Tuning a minibinder against a bacterial rRNA methyltransferase

The target is a bacterial rRNA methyltransferase, an enzyme that adds methyl groups to ribosomal RNA; the sequence here may be just one domain. The site combines a largely hydrophobic helical surface with polar edges and a loop carrying charged residues.

Target sequence: MTIMSYYGIGIYSSKTKHNLGTLWRSAFIYGASFIFLINSRYSMQASDTLKSVKHIPLFHYDNFDDFYNNLPYGAQLIGVELSLNAFPIKEFSHPKIAIYLLGSEDNGLSNEIISKCHQTIILPGEKSLNVSVAGSIVMFDRINKFQKEIRNF

Starting binder, 89 residues: GKENYDLNSPKEKAELMSDRTMEAFDVMARYFGEGGDENMEELDEQHDLLLKYALKLAKASSKGEAPSEETFNKGMAAAARIKEIIAAQ

Folding the sequences together gives this model.
């Protein structure tokens, strides 16, 4: 029996519309099942300037509690830290069903949100990493590791 | 990353491209995170190219293979172009 695998990726409190467009395009290319926004002033209509009709679904949540209470059964919520206190992603083993949560560029994820994540990926670097391009780092790391893990089964 | 790669080794060739890909993503993420907003259209284009060839790299690696010459050359070129555009800022 083949165990289903999928992932979603999203941003908490995005600061720019460019971040949404970049992440959405990258997530589509890398085979994510969906993207999401939490507590963001941007909407699907604000992203109409994205010119692809072949998008994965975008889900919008008003706040973190709304998002958290709607996590898929069996999914692991994985916080992505963007701060100088981060430890390397190199050692992380991606779960089969993963929801990657990117924090804001300046503040990352609050301690309260981190405490509710099942795991946390730590990206090395400066406080000012662009969250949508950081998403490319996470998804590329998953593809490299996850395909190898599946193949070895 | 590594300073020396054996390009006759499929594993090390893939490692080189992977390392350069990650470096380019890091450079771009820092640039945009610090408020960089010049050359956005070209950076977006090069980012898309890098994503495309990085995916091909990952698929080849899953088969134990080196990336094709096209994948390697075009992926490395996109990574280098991103760094070049940002360094000119």
């Amino acid at each position: 029996m083949t165990i289903m695998s999928y992932y979603g990726i999203g941003i908490y409190s995005s600061k720019t519309k460019h971040n949404l467009g970049t992440l959405w395009r990258s997530a589509f290319i890398y085979g994510a099942s969906f993207i999401f926004l939490i507590n963001s002033r941007y909407s699907m209509q604000a992203s109409d300037t994205l010119k692809s009709v072949k998008h994965i679904p975008l889900f919008h949540y008003d706040n973190f509690d709304d998002f958290y209470n709607n996590l898929p059964y069996g999914a692991q919520l994985i916080g992505v830290e963007l701060s100088l206190n981060a430890f390397p992603i190199k050692e992380f083993s991606h779960p089969k069903i993963a929801i990657y949560l990117l924090g804001s560029e300046d503040n990352g994820l609050s301690n309260e949100i981190i405490s509710k994540c099942h795991q946390t990926i730590i990206l090395p670097g400066e406080k000012s990493l662009n969250v949508s391009v950081a998403g490319s780092i996470v998804m590329f790391d998953r593809i490299n590791k996850f395909q190898k893990e599946i193949r070895n089964f | 990353g590594k300073e020396n790669y054996d390009l006759n080794s499929p594993k090390e060739k893939a490692e080189l491209m992977s390392d350069r890909t990650m470096e380019a993503f890091d450079v771009m993420a820092r640039y945009f995170g610090e408020g960089g907003d010049e050359n956005m259209e070209e950076l977006d284009e090069q980012h898309d190219l890098l994503l495309k060839y990085a995916l091909k790299l990952a698929k080849a690696s899953s088969k134990g293979e080196a990336p094709s010459e096209e994948t390697f050359n075009k992926g490395m070129a996109a990574a280098a172009r991103i760094k070049e555009i940002i360094a000119a800022q």

The binder meets the site with two helices. In helix 1, Thr21, Met22 and Phe25 gather around target Phe140. In helix 2, Leu51 and Leu55 lie against target Tyr30, and Asp48 forms a salt bridge with target Arg25. All structures and outcomes here are computed, and none has been tested experimentally. Each candidate makes substitutions in the best binder so far, the incumbent, and is compared with it.

Candidate 1. L55F is predicted to weaken binding. Leu55 in helix 2 rests against target Tyr30, and with phenylalanine there the binder cannot be placed reliably. A larger, rigid ring may not fit the space that leucine occupies.

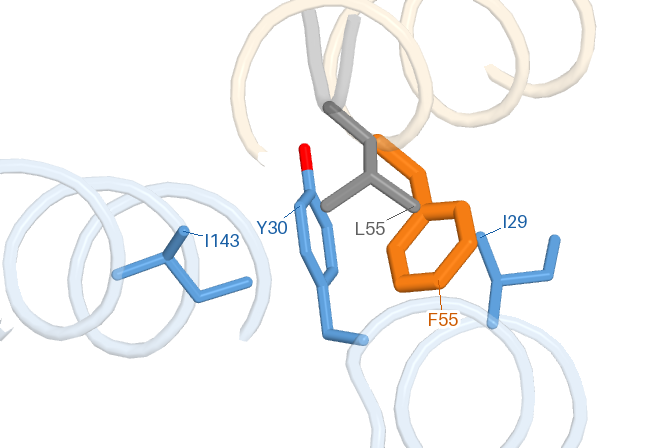
L55F near target Ile29, Tyr30 and Ile143, with the old side chain gray, the new one orange and target residues blue. Only one of the repeated predictions is pictured each time, with dashes for its possible hydrogen bonds; the discussion ignores those that don't recur across predictions.

Candidate 2. E34H with D44Q is disfavored by the calculation. Glu34 in helix 1 sits near the like charge of target Glu126, while Asp44 in helix 2 grazes target His18 and Arg25. Replacing both acids could relieve a repulsion but also cost an attraction. No dependable complex emerges, and neither substitution can be blamed alone.

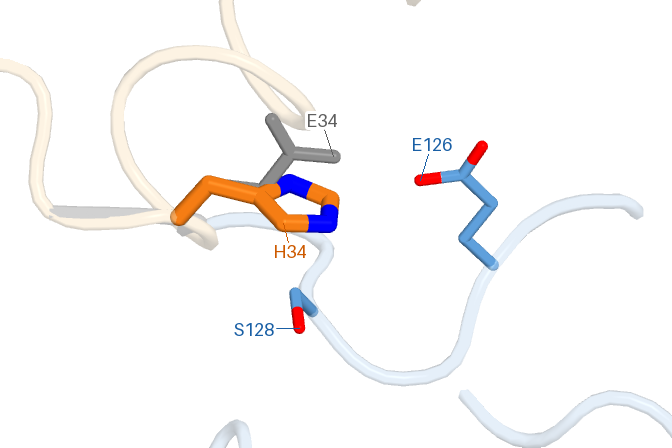
E34H, laid onto the incumbent's pose, near target Glu126 and Ser128.

Candidate 3. The variant carrying T21W and G33H is predicted to bind worse. In helix 1, Thr21 contacts target Phe140, and Gly33 skims the target loop from Ser128 to Asn130. Added bulk could crowd either spot, but the new arrangement is too uncertain to tell.

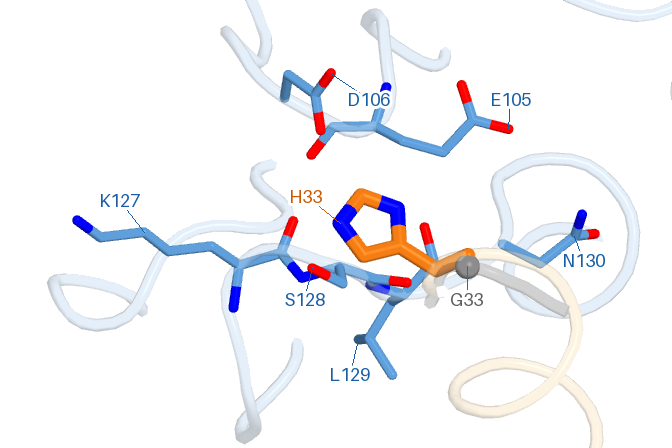
G33H, superposed on the incumbent's pose, beside target Ser128, Leu129 and Asn130.

Candidate 4. D44K is predicted to be deleterious. It puts a positive charge where the binder's aspartate lay near target Arg25. Repulsion is a reasonable inference, although there is no trustworthy model of the new contacts.

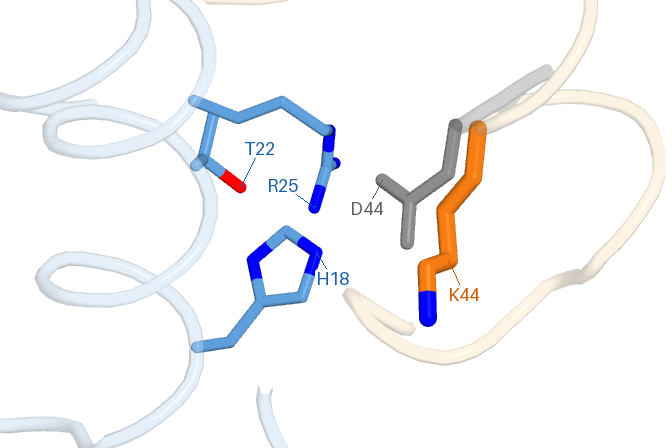
D44K, overlaid on the incumbent's pose, near target His18, Thr22 and Arg25.

Candidate 5. Together, E34W and L51F are predicted to weaken binding. Binder Glu34 neighbors target Glu126, and Leu51 in helix 2 nestles among target Ser26, Ile29 and Tyr30. Either aromatic replacement might be too large, but the variant's position is unresolved and their effects cannot be separated.

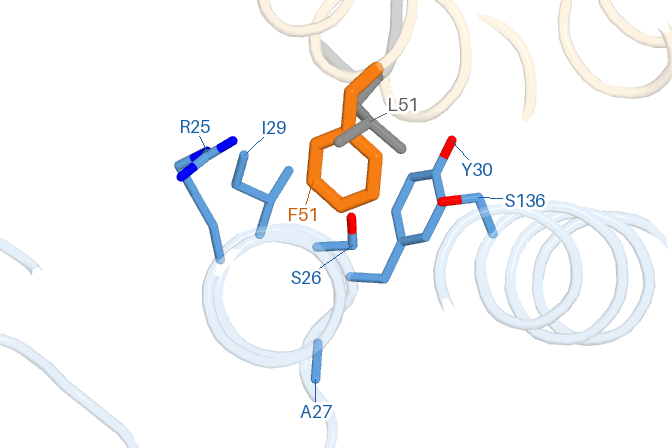
L51F, placed on the incumbent's pose, among target Ser26, Ile29 and Tyr30.

Candidate 6. The calculation disfavors A54L. Ala54 in helix 2 already reaches target Phe140 with only a methyl group, which suggests little room for leucine. The variant yields no reliable geometry to confirm this.

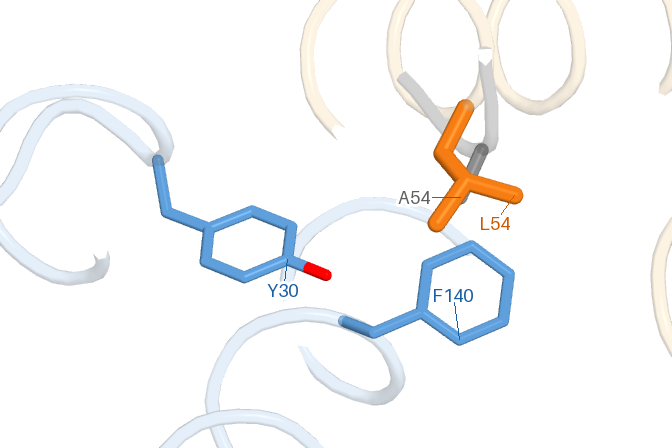
A54L with target Tyr30 and Phe140.

Candidate 7. With L57V, the design is predicted to bind worse. Leu57 in helix 2 only brushes target Phe140, and the variant's placement is uncertain, so contacts do not explain the result. Valine's lower preference for helices may contribute.

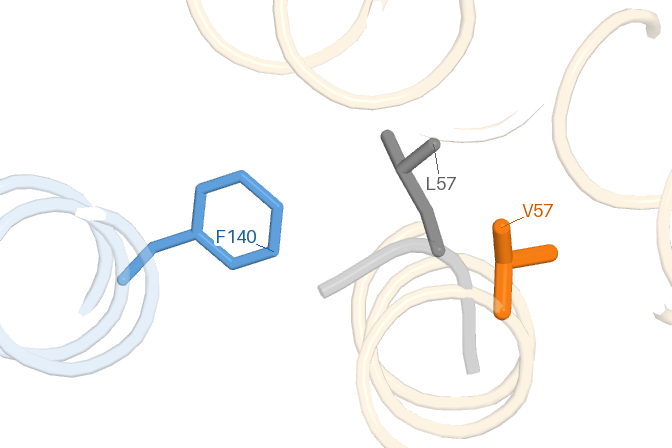
L57V beside target Phe140.

Candidate 8. D44E is predicted to be roughly neutral, so the starting design remains the incumbent. Like aspartate, glutamate makes only glancing contact with target Arg25. Set beside D44K, this suggests that charge matters more than length at binder position 44.

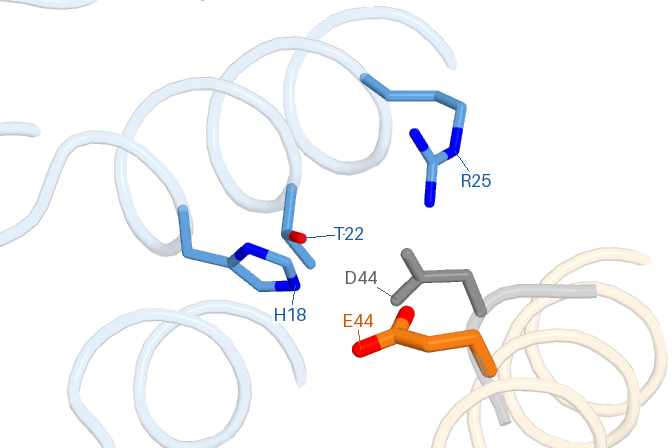
D44E near target His18, Thr22 and Arg25.

Candidate 9. D26V is predicted to strengthen binding greatly and is carried forward. Asp26 in helix 1 lies at the fringe of target Pro124, Leu129 and Ile137, all nonpolar. Valine touches the latter two only lightly, and binder Ser61 loses a backbone hydrogen bond to target Arg151, so added contacts do not account for the gain. A likely reason is that binding no longer strips water from an unpaired charge.

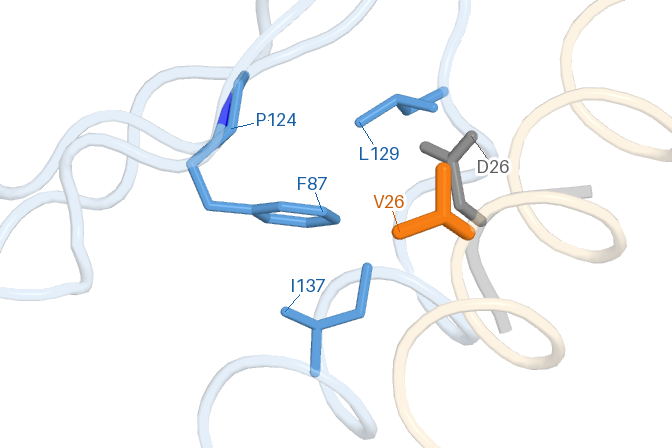
D26V with target Phe87, Pro124, Leu129 and Ile137.

Candidate 10. A58E is predicted to be deleterious. Both side chains reach from helix 2 to target Ile143, but the variant loses the contacts of binder Met40 with target His18 and binder Leu55 with target Tyr30. A longer, charged residue against a hydrophobic one may shift how the binder sits.

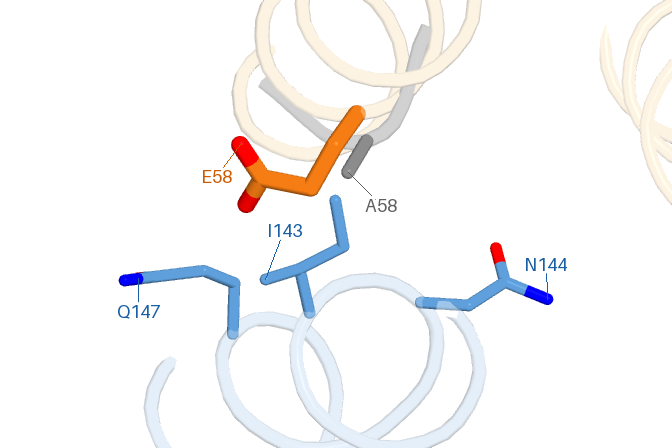
A58E near target Ile143, Asn144 and Gln147.

Candidate 11. Combining S61L and S62T is strongly disfavored by the calculation. In helix 2, Leu61 reaches target Phe153, whereas serine grazed target Lys148 and Arg151. Thr62 hydrogen-bonds to target Gln147, which serine simply rested against, and binder Ala54 gains contact with target Tyr30. These apparent gains leave the outcome unexplained: added contacts need not improve a design.

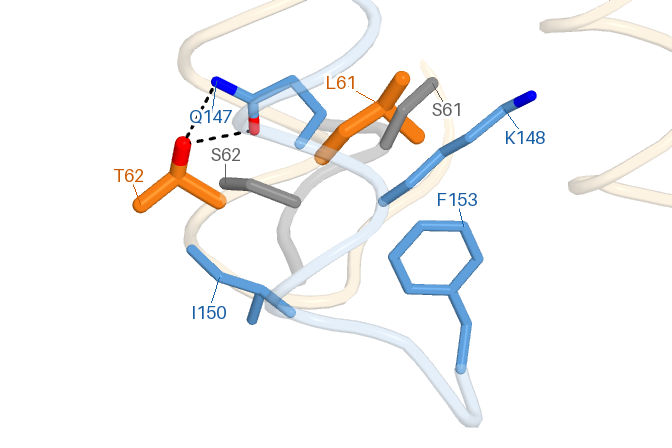
S61L and S62T with target Gln147, Lys148, Ile150 and Phe153.

Candidate 12. R30E is predicted to be beneficial, giving a new incumbent. Arg30 in helix 1 scarcely reached target Ser128 and Leu129. Glutamate hydrogen-bonds to the backbone of target Glu126 and Lys127 and lies against Lys127 and Leu129. Binder Glu34 also gains contact with target Lys127 and a hydrogen bond to the backbone of target Ser128. A carboxylate can accept hydrogen bonds from backbone NH groups, which probably suits this loop.

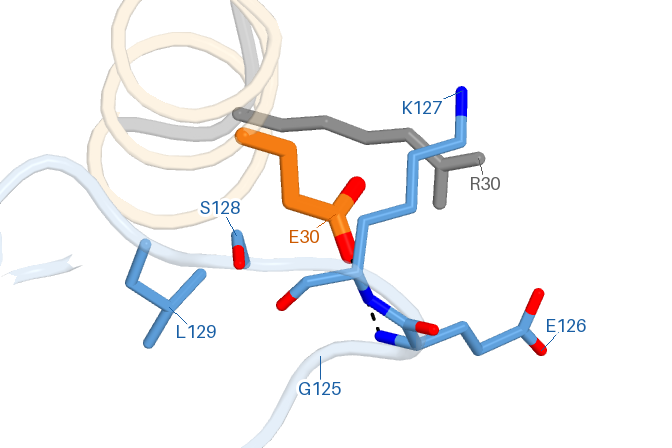
R30E beside the target loop from Gly125 to Leu129.

Candidate 13. A29W is predicted to weaken binding sharply. Ala29 in helix 1 contacts target Leu129 and Val133 and shares a backbone-to-backbone hydrogen bond with target Asn130. Tryptophan reaches further hydrophobic residues and bonds to the backbone of target Pro124. However, the Asn130 bond disappears, as do binder Glu30's loop hydrogen bonds and binder Val26's packing against Pro124. The large ring seems to disturb the close fit along the loop.

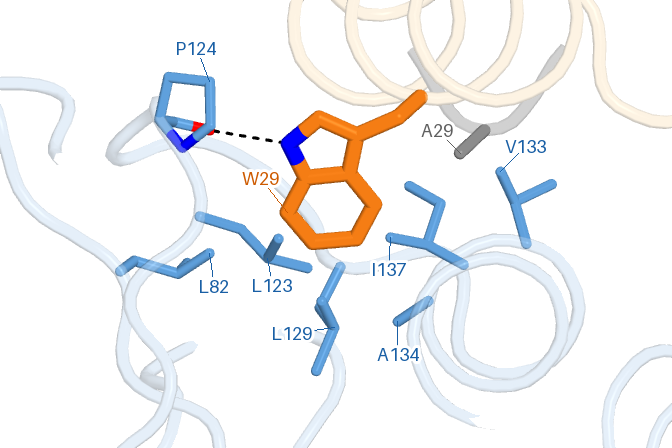
A29W among target Leu82, Pro124, Leu129, Val133 and Ile137.

Candidate 14. The E30K variant is predicted to bind far worse. Lysine merely skims target Glu126 and Leu129, the hydrogen bonds made by Glu30 vanish, and binder Glu34 loses its hold on target Lys127 and Ser128. Since neither lysine nor arginine matches glutamate here, the loop appears to prefer a negatively charged acceptor.

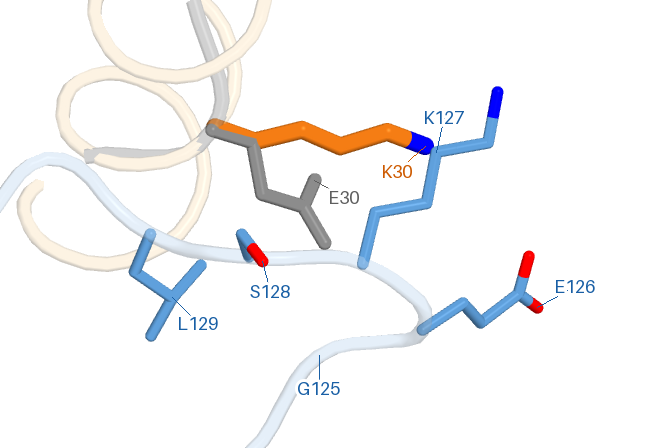
E30K beside target Glu126, Lys127, Ser128 and Leu129.

Candidate 15. A54S with S61K is favored by the calculation, and both pass into the incumbent. In helix 2, Ser54 keeps alanine's contact with target Phe140 and adds a hydrogen bond to target Tyr30, apparently fitting where leucine did not. Ser61 only brushed target Gln147, whereas the longer Lys61 lies against target Asn144 and hydrogen-bonds to its side chain and backbone. Either substitution, or both, could supply the gain.

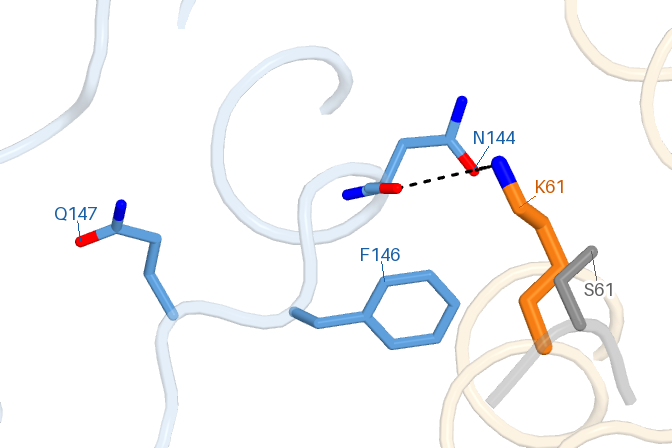
S61K near target Asn144, Phe146 and Gln147.

Candidate 16. L51K leaves predicted binding about the same, and the incumbent keeps leucine. Lysine preserves the packing against target Ser26, Ile29 and Tyr30, presumably through its hydrocarbon stem. It adds a hydrogen bond to Ser26 but approaches the positive charge of target Arg25, and these effects may cancel.

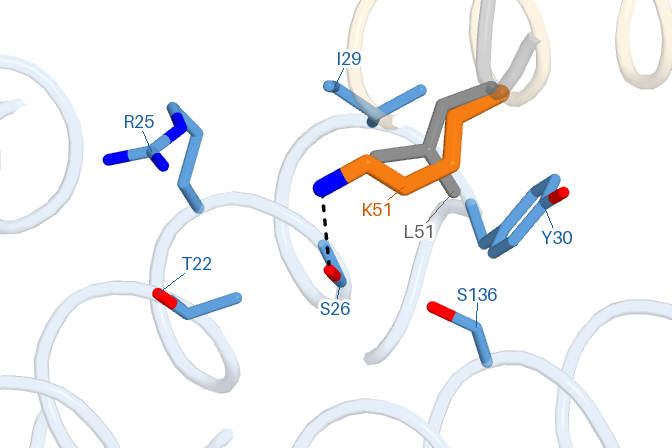
L51K among target Arg25, Ser26, Ile29 and Tyr30.

The best design is candidate 15, which carries D26V, R30E, A54S and S61K. It is predicted to bind far better than the start, and its interface is modelled with confidence.

Final sequence: GKENYDLNSPKEKAELMSDRTMEAFVVMAEYFGEGGDENMEELDEQHDLLLKYSLKLAKAKSKGEAPSEETFNKGMAAAARIKEIIAAQ

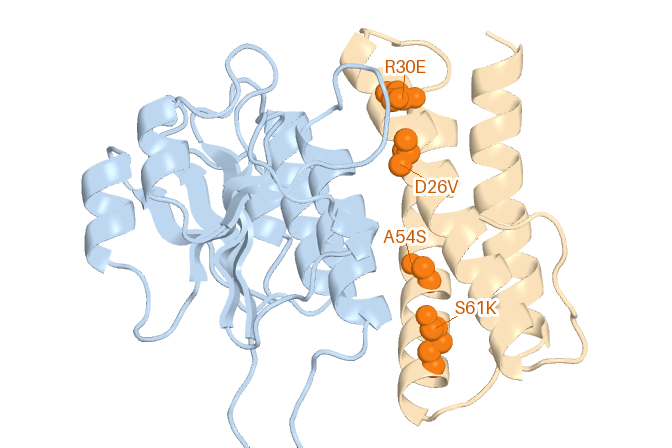
The final complex, with the target pale blue, the binder pale orange and side chains that differ from the start as orange spheres.

Against this target, the predictions favor a close-fitting hydrophobic center. Binder Thr21, Met22 and Phe25 cover target Phe140, binder Met28, Ala29 and Phe32 surround target Val133, and binder Leu51 and Leu55 meet target Tyr30. Small side chains suit binder positions 29, 54 and 58, nonpolar valine is much preferred to aspartate at 26, and position 51 accepts leucine or lysine.

Around that center, the predictions favor polar groups with partners, notably binder Glu30 at the target loop's backbone and an acid at binder position 44 near target Arg25. The final model also pairs binder His47, Asp48, Ser54 and Lys61 with target Ser136, Arg25, Tyr30 and Asn144, respectively, although the separate value of these pairs is untested. The calculations argue against extra bulk at binder positions 29, 54 and 55, positive charge at 30 and 44, acids at 26 and 58, valine at 57, and Leu61 combined with Thr62.